Designing a minibinder for a sugar transport ATP-binding protein

The target is the multiple sugar transport system ATP-binding protein from Alphaproteobacteria.

Target sequence: MAEIEINSLMKQFGAFQAVNDVNITVNNGEFVFLLGPSGCGKTTTLRMIAGLEMPSSGRIAIGGRNVTFLRPRHRNVGMVFQDYGLYRHLTVFGNIAYPLEVRRLQRAEIARKVNAVARTMQITEVLQRKPDQLSAGQLQRVAIARMLVRDADVFLMDEPMSHLDAQLRGQMRAELRHIQKSVGVTTIFVTHDQLEAMTMADRIIVMKDGEMLQFATPREIFERPATEFVATFVGEPQMNVFDVRITRIEGKVAAMTEDFVIPLDGTWVQEKGVENLVGQGVRLGVRPEHISVSDKADGSHGVAAELYSFEPTGAENLYVLQCGGVTITTRSSTTETAHLDKGEGSRLYAGFDPNWIYLFEPGSGRTIAQATASRSENEEM

Starting binder: MDKKFYKLAKKLKKLSDEDRYKEIKRLAKTATEEERYFLLDVDDWLMLGADDKEFLINVEDYDNN

Predicted structure:
């Protein structure tokens, strides 16, 4: 049973600030993801928690115990890497038993412990096989079993699925999430793949350039991104973001490009001070699923567009629209848009859902306003 | 024997995974409890890809205790 507390964590390599003022609390039994691009500080952060990299400043506590200056052996953490760290010449039993054999536990006790974790990990049937005879999912279970047999308080996983093809990764995401929930060990998982984080995590830490931009549930990251970077990093297809000027047209606040106007409606306009942005250039964001497409211009579809490309994906279609100088990706129901002319260059009209518009500050990317229903309050309750 | 653990760590670092496994098993038969913890720590550090600077700092900790 161990929570992880990280306070004001910093790591500098010469002039390079690899990790800057990171503050994290991981609850007991929680599955937390460190997400970000290469070089964002996620791996350096994980290695500092493990004791493989010494922080420049800040503190780390595991299970209420300050481990900041402890070597890895005193932190009681288990690590899994993409190659699983298994000896290919040993059986599954041999790989799991190995740390206990080196510690010179009695053979009967070793067998009891190995068989217990094998049952937990559902690998009893393969104990006498070697790693080369296992599926990727079975290899992952064996690696976790080896950590469990050592009584690790927390698990640290560094891109453990990066070597798998996309189809196999999909299968393994559900499996690994199930395993982590069944075992209940506090886990930090490092990845650059937003789909892994969004589908498996209890909460996600989004990092960029050594900084923690946001730490929240997948739903909150998706619906209430703290910055444009977070907004565009999660979700597929990517959130549409483009330059607008906030203006007033016939007494109402609107967002304007050179080619079209988007009315800004709702109580959030007043409540978030969007009126105070009139005359300013900002970045407007809207996710593909909140842009509708029609063959007729009307009050809800006021943006003229030409179809640039069309991608069927099954239940939904992706429509890439050219709206003057702005390219917009939408995601719409296949059945609801079956009547549209899907030929390249077809004249269509886009509608932006006024309840799902985001405004970002141009330089910093900070989210300065958004129109979002109070869904997080209902879930918190 | 100054730097006993440092010399052992350097030897183990040069070995393949299979040879390291064999050598650790051999050494563990007559090792003290501290030496057995060290052997597992070195194996973990090498499997985890710890950078040489941090690896050597951790090894020095064993020699200084």
């Amino acid at each position: 049973m161990a929570e992880i507390e990280i306070n004001s964590l910093m790591k500098q390599f010469g002039a390079f600030q690899a990790v800057n003022d990171v503050n994290i609390t991981v609850n007991n039994g929680e599955f937390v993801f460190l997400l970000g691009p290469s070089g964002c500080g996620k791996t350096t952060t994980l290695r500092m928690i493990a004791g493989l990299e010494m922080p420049s400043s800040g503190r780390i506590a595991i299970g209420g115990r300050n481990v900041t200056f402890l070597r890895p052996r005193h932190r009681n953490v288990g690590m899994v890497f993409q190659d699983y760290g298994l000896y290919r010449h040993l059986t599954v039993f041999g790989n799991i038993a190995y740390p206990l054999e080196v510690r010179r536990l009695q053979r009967a006790e070793i067998a009891r412990k190995v068989n217990a974790v094998a049952r937990t990990m559902q690998i009893t049937e393969v104990l006498q096989r070697k790693p080369d005879q296992l599926s990727a999912g079975q290899l992952q279970r064996v690696a976790i079993a080896r950590m469990l047999v050592r009584d690790a308080d927390v698990f640290l996983m560094d891109e453990p699925m990066s070597h798998l093809d996309a189809q196999l990764r999909g299968q393994m995401r559900a499996e690994l999430r199930h395993i982590q929930k069944s075992v209940g060990v506090t886990t930090i998982f490092v990845t650059h793949d937003q789909l892994e984080a969004m589908t498996m995590a209890d909460r996600i830490i989004v990092m960029k350039d050594g900084e923690m931009l946001q730490f929240a549930t997948p739903r909150e990251i998706f619906e209430r991104p703290a910055t444009e970077f977070v907004a565009t990093f999660v979700g597929e297809p990517q959130m549409n973001v483009f330059d607008v000027r906030i203006t007033r047209i016939e007494g109402k606040v609107a967002a304007m490009t050179e080619d079209f106007v988007i009315p800004l409606d709702g109580t959030w306009v007043q409540e978030k001070g969007v009126e105070n942005l009139v005359g300013q250039g900002v970045r407007l964001g809207v996710r593909p699923e909140h842009i509708s497409v029609s063959d007729k211009a009307d009050g809800s579809h006021g943006v003229a567009a030409e179809l640039y490309s069309f991608e069927p994906t099954g239940a939904e279609n992706l429509y890439v629209l050219q709206c003057g100088g702005v390219t917009i990706t939408t995601r719409s129901s296949t059945t609801e848009t079956a009547h549209l002319d899907k030929g390249e260059g077809s004249r269509l009209y886009a509608g932006f859902d006024p309840n799902w518009i985001y405004l970002f500050e141009p330089g910093s990317g900070r989210t300065i306003a958004q129109a979002t229903a109070s869904r997080s309050e209902n879930e918190e309750m | 024997m100054d730097k006993k653990f440092y010399k052992l760590a350097k030897k183990l670092k040069k070995l393949s995974d299979e040879d390291r496994y064999k050598e650790i098993k051999r050494l563990a038969k007559t090792a003290t409890e501290e030496e057995r913890y060290f052997l597992l720590d070195v194996d973990d550090w090498l499997m985890l890809g710890a950078d040489d600077k941090e690896f050597l700092i951790n090894v020095e900790d064993y020699d200084n205790n």

Every structure and outcome here is a computed prediction, and no binding was measured.

Problem. The first candidate has tryptophan in place of the binder's Met47, which lies in helix 3 against the target's Gly85. How does it compare with the starting design?

Solution. The mutation is predicted to improve binding and is carried forward. Trp47 keeps the Gly85 contact and also reaches the target's Phe81, Leu86 and Tyr87. Its broad ring probably covers this largely nonpolar loop more fully than a slender methionine can.

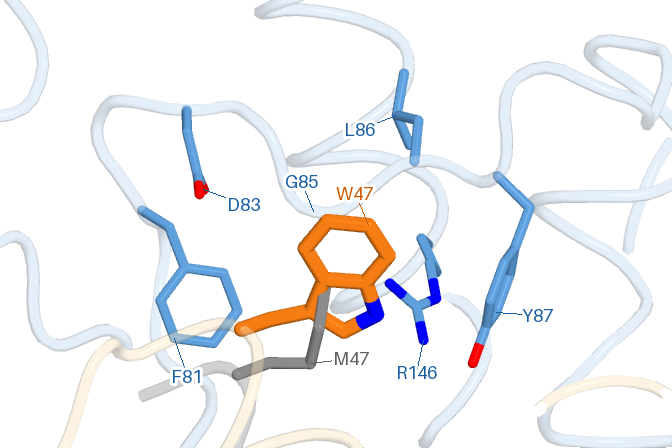
Tryptophan in place of Met47 (old side chain gray, new orange), with target residues in blue, including Phe81, Gly85, Leu86 and Tyr87. Here and below, any dashes link polar atoms that lie close in one sampled model; some don't hold up in repeat predictions, and the text doesn't count them.

Problem. Glu18, in the binder's helix 2, rests against the target's His89. What does aspartate in its place do?

Solution. Predicted binding is essentially unchanged, so Glu18 stays. Asp18 still touches His89 and adds a hydrogen bond to it, but an acid of either length seems to serve.

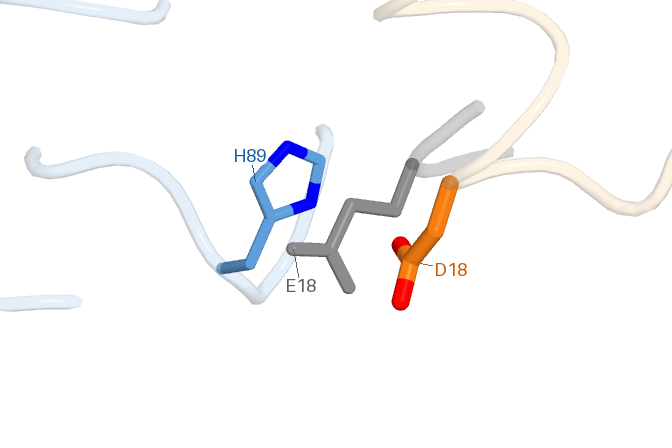
Aspartate in place of Glu18, beside the target's His89.

Problem. The binder's Lys29, in helix 2, has a backbone hydrogen bond with the target's Arg104. What happens with asparagine in its place?

Solution. The candidate is level with the best design so far and is not kept. The bond survives, and since it involves the backbone, it probably depends little on this side chain.

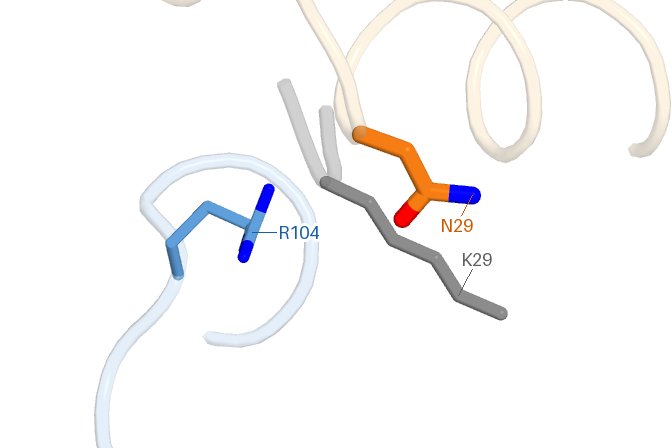
Asparagine in place of Lys29, near the target's Arg104.

Problem. Ala28, in the binder's helix 2, sits against the target's Val102. How does leucine in its place fare?

Solution. It is predicted to impair binding, and alanine stays. The binder can no longer be placed reliably on the target, so the new contacts are unknown. A snug fit, with room for a methyl group but not for leucine, is a plausible reason.

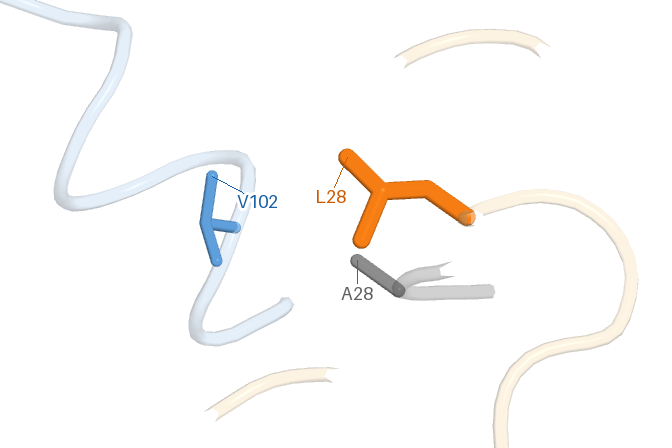
Leucine in place of Ala28, with the target's Val102.

Problem. This candidate has glycine in place of Arg36 and isoleucine in place of Asp43, both in the binder's helix 3. Arg36 lies against the target's Val102, Arg103 and Arg104, close to the like charge of the last. Asp43 touches the target's Tyr87 and Tyr98, hydrogen bonds to Tyr87 and forms a salt bridge with Arg146. What is the combined effect?

Solution. The candidate is far inferior by the score and is dropped. No dependable bound arrangement emerges. Glycine gives up packing and may loosen the helix, while isoleucine cannot make aspartate's polar bonds. Either or both could be responsible.

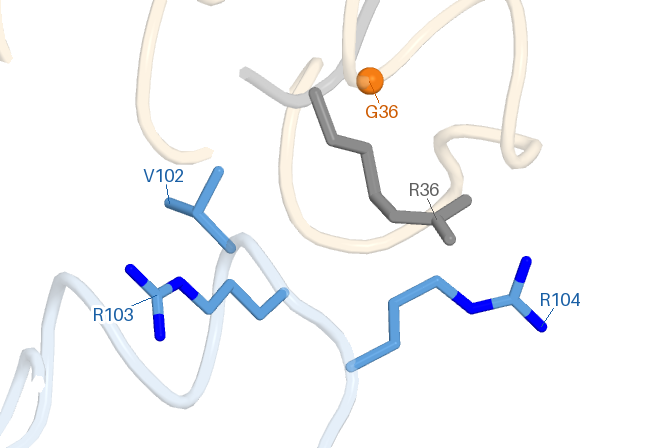
Glycine in place of Arg36, overlaid on the earlier design's pose, with the target's Val102, Arg103 and Arg104.

Problem. Consider glutamate in place of the binder's Tyr21 and histidine in place of its Asn65. From helix 2, Tyr21 contacts the target's Tyr87, His89, Leu90 and Tyr98. Asn65, at the chain's end, hydrogen bonds to the target's Arg71. How does the pair do?

Solution. Together they are predicted to boost binding, and both are kept. Glu21 retains the tyrosine's neighbours and adds a hydrogen bond to His89, while His65 has no lasting contact. The new bond may help, but neither mutation is tested alone.

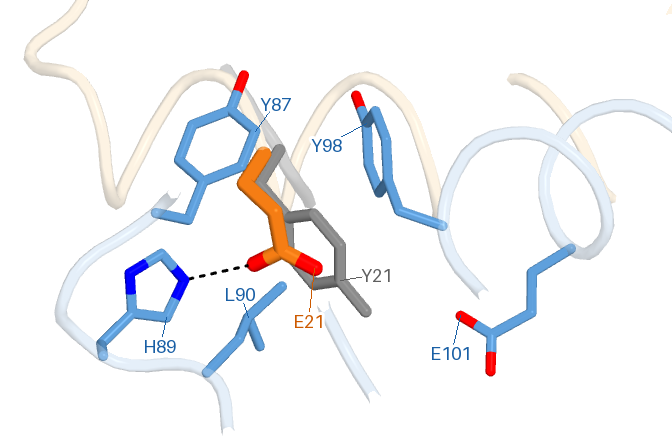
Glutamate in place of Tyr21, among the target's Tyr87, His89, Leu90, Tyr98 and Glu101.

Problem. The binder's Trp47 spans the target's Phe81, Gly85, Leu86 and Tyr87. What follows from glutamine in its place?

Solution. Binding is predicted to diminish, so tryptophan remains. Gln47 hydrogen bonds to the backbone of Gly85 but touches only that residue. Like methionine, it leaves the rest of the patch uncovered, which suggests that coverage matters more here than a polar bond.

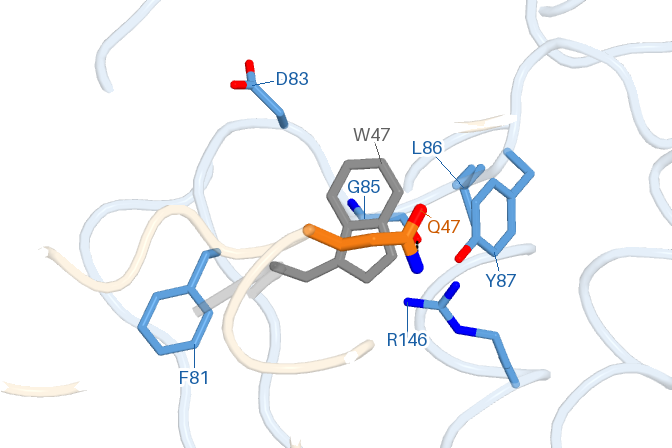
Glutamine in place of Trp47, with the target's Phe81, Gly85, Leu86, Tyr87 and nearby residues.

Problem. The binder's Asp43 touches the target's Tyr98, hydrogen bonds to Tyr87 and pairs with Arg146. What does asparagine in its place do?

Solution. This single mutation is predicted to impair binding severely and is discarded. The binder's position on the target becomes uncertain. Asparagine has nearly the same shape but no charge, so the salt bridge is probably crucial. The earlier candidate with isoleucine here also lacked that charge.

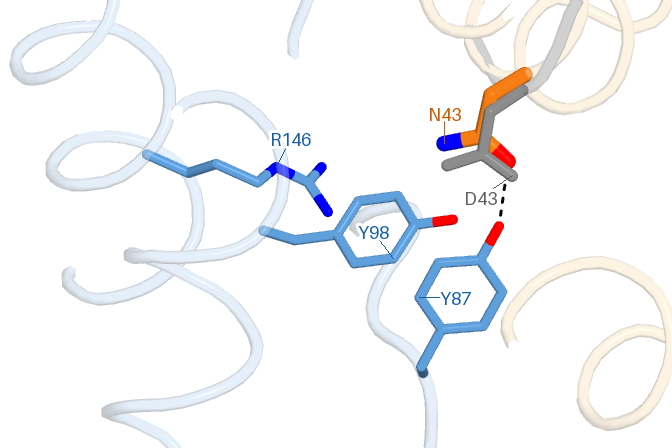
Asparagine in place of Asp43, with the target's Tyr87, Tyr98 and Arg146.

Problem. Ala50 sits in a binder loop and has no consistent contact with the target. What comes of leucine in its place?

Solution. The candidate is superior by the score and becomes the best design so far. Leu50 has no consistent contact in this model either, and the binder's Leu48 loses touch with the target's Leu52. The contacts do not explain the gain.

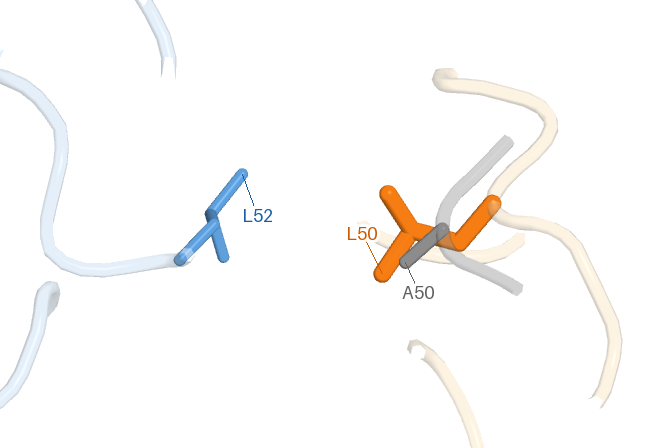
Leucine in place of Ala50, with the target's Leu52.

Problem. In the binder's helix 3, Tyr37 leans on the target's Arg73, and Leu48 on its Met79 and Phe81. How does a candidate fare with aspartate in place of Tyr37 and alanine in place of Leu48?

Solution. The pair is predicted to improve binding and is carried forward. Asp37 still touches Arg73 and forms a salt bridge with the target's Arg103, while the binder's Asp41 gains one with Arg73. Ala48 keeps only the Phe81 contact. Added negative charge plausibly suits these arginines, though the effects of the two mutations cannot be separated.

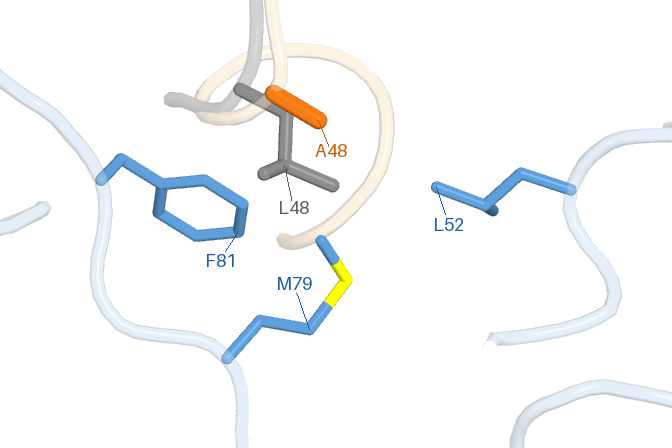
Alanine in place of Leu48, with the target's Leu52, Met79 and Phe81.

Problem. Asn58, in the binder's helix 4, just grazes the target's Gly51 and Leu52. What about aspartate in its place?

Solution. Weaker binding is predicted, and asparagine stays. Asp58 grazes only Leu52. Elsewhere the binder's Glu34 gains a salt bridge with the target's Arg73, but its Asp61 loses both a salt bridge and a backbone hydrogen bond to the target's Arg71. The mutation may shift how helix 4 sits.

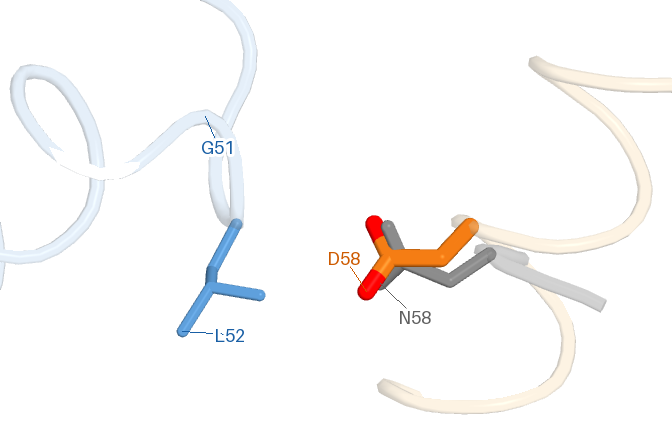
Aspartate in place of Asn58, near the target's Gly51 and Leu52.

Problem. Phe38, in the binder's helix 3, makes no regular contact with the target. What is the effect of glutamine in its place?

Solution. The mutation is predicted to diminish binding and is not adopted. Gln38 only brushes the target's Arg73. Although some contacts form elsewhere, the binder's Asp43 loses its packing with Tyr87 and its salt bridge with Arg146, and its Asp61 loses the backbone bond to Arg71. Phenylalanine may support the binder's own fold and so position other residues.

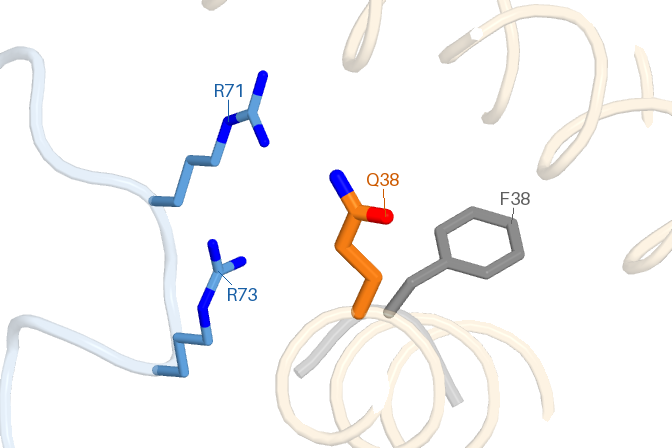
Glutamine in place of Phe38, with the target's Arg71 and Arg73.

Problem. Now glutamine in place of the binder's Phe38 comes with aspartate in place of its Asn64, in helix 4. Neither original residue holds a contact with the target. How does this combination compare with the best design so far?

Solution. It is inferior by the score, and neither mutation is kept. Asp64 forms a salt bridge with the target's Arg71, but the binder's Asp61 loses its bonds to that arginine, so one partner seems merely to replace another. Gln38 has no stable contact, and the binder's Asp43 again loses its packing with Tyr87, consistent with a supporting role for Phe38.

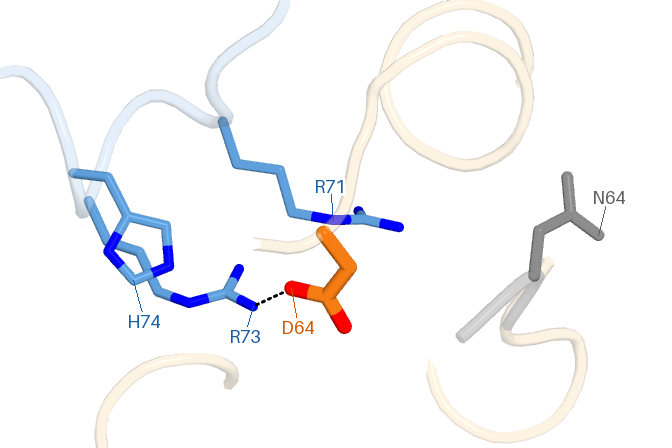
Aspartate in place of Asn64, with the old binder overlaid on the new pose and the target's Arg71, Arg73 and His74.

Problem. What happens with threonine in place of the binder's Asn58, which lightly touches the target's Gly51 and Leu52?

Solution. Threonine is predicted to impair binding, so Asn58 is retained. Thr58 has no persistent target contact. Since a neutral and an acidic replacement both lose ground, charge alone is an unlikely explanation. Asparagine may suit the local shape, though such faint contacts leave the reason unclear.

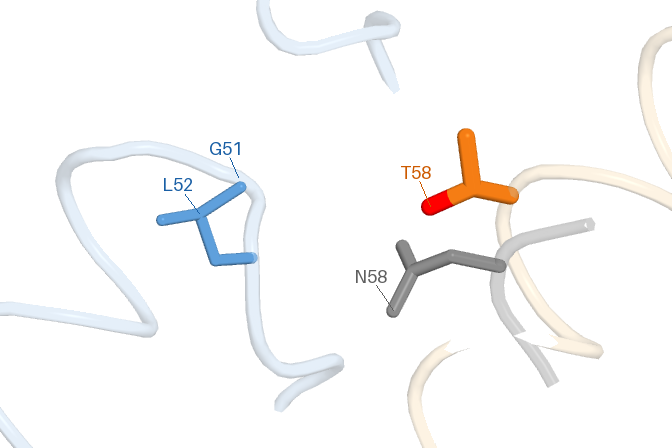
Threonine in place of Asn58, near the target's Gly51 and Leu52.

The best design overall carries Glu21, Asp37, Trp47, Ala48, Leu50 and His65. It is far superior to the starting design by the score, and its interface is predicted with confidence.

Final binder: MDKKFYKLAKKLKKLSDEDREKEIKRLAKTATEEERDFLLDVDDWLWAGLDDKEFLINVEDYDNH

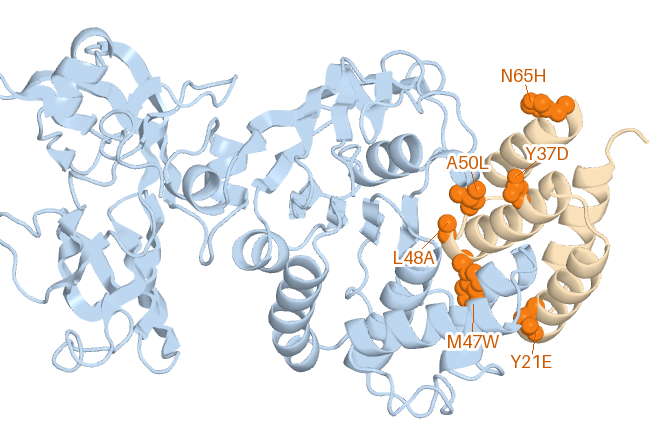
The whole final complex, with the target pale blue, the binder pale orange and side chains that differ from the start as orange spheres.

The predictions favor a binder whose helices 2 and 3 combine close packing with well-placed acids. The clearest needs are aspartate at binder position 43, facing the target's Tyr87 and Arg146, and a broad aromatic side chain at 47, covering Phe81, Gly85, Leu86 and Tyr87. Position 28 does better small, against the target's Val102. In the final model, the binder's Asp37, Asp41, Asp44 and Asp61 pair with a positive surface formed by the target's Arg71, Arg73, Arg103 and Arg150, and its Glu21 hydrogen bonds to His89, though none of these is tested alone. Leucine is favored over alanine at binder position 50, where it touches the target's Leu52 in the final model.

The predictions argue against removing the charge at binder position 43, shrinking 47 or crowding 28. They also favor keeping the binder's Phe38 and Asn58, even though these make little or no contact with the target.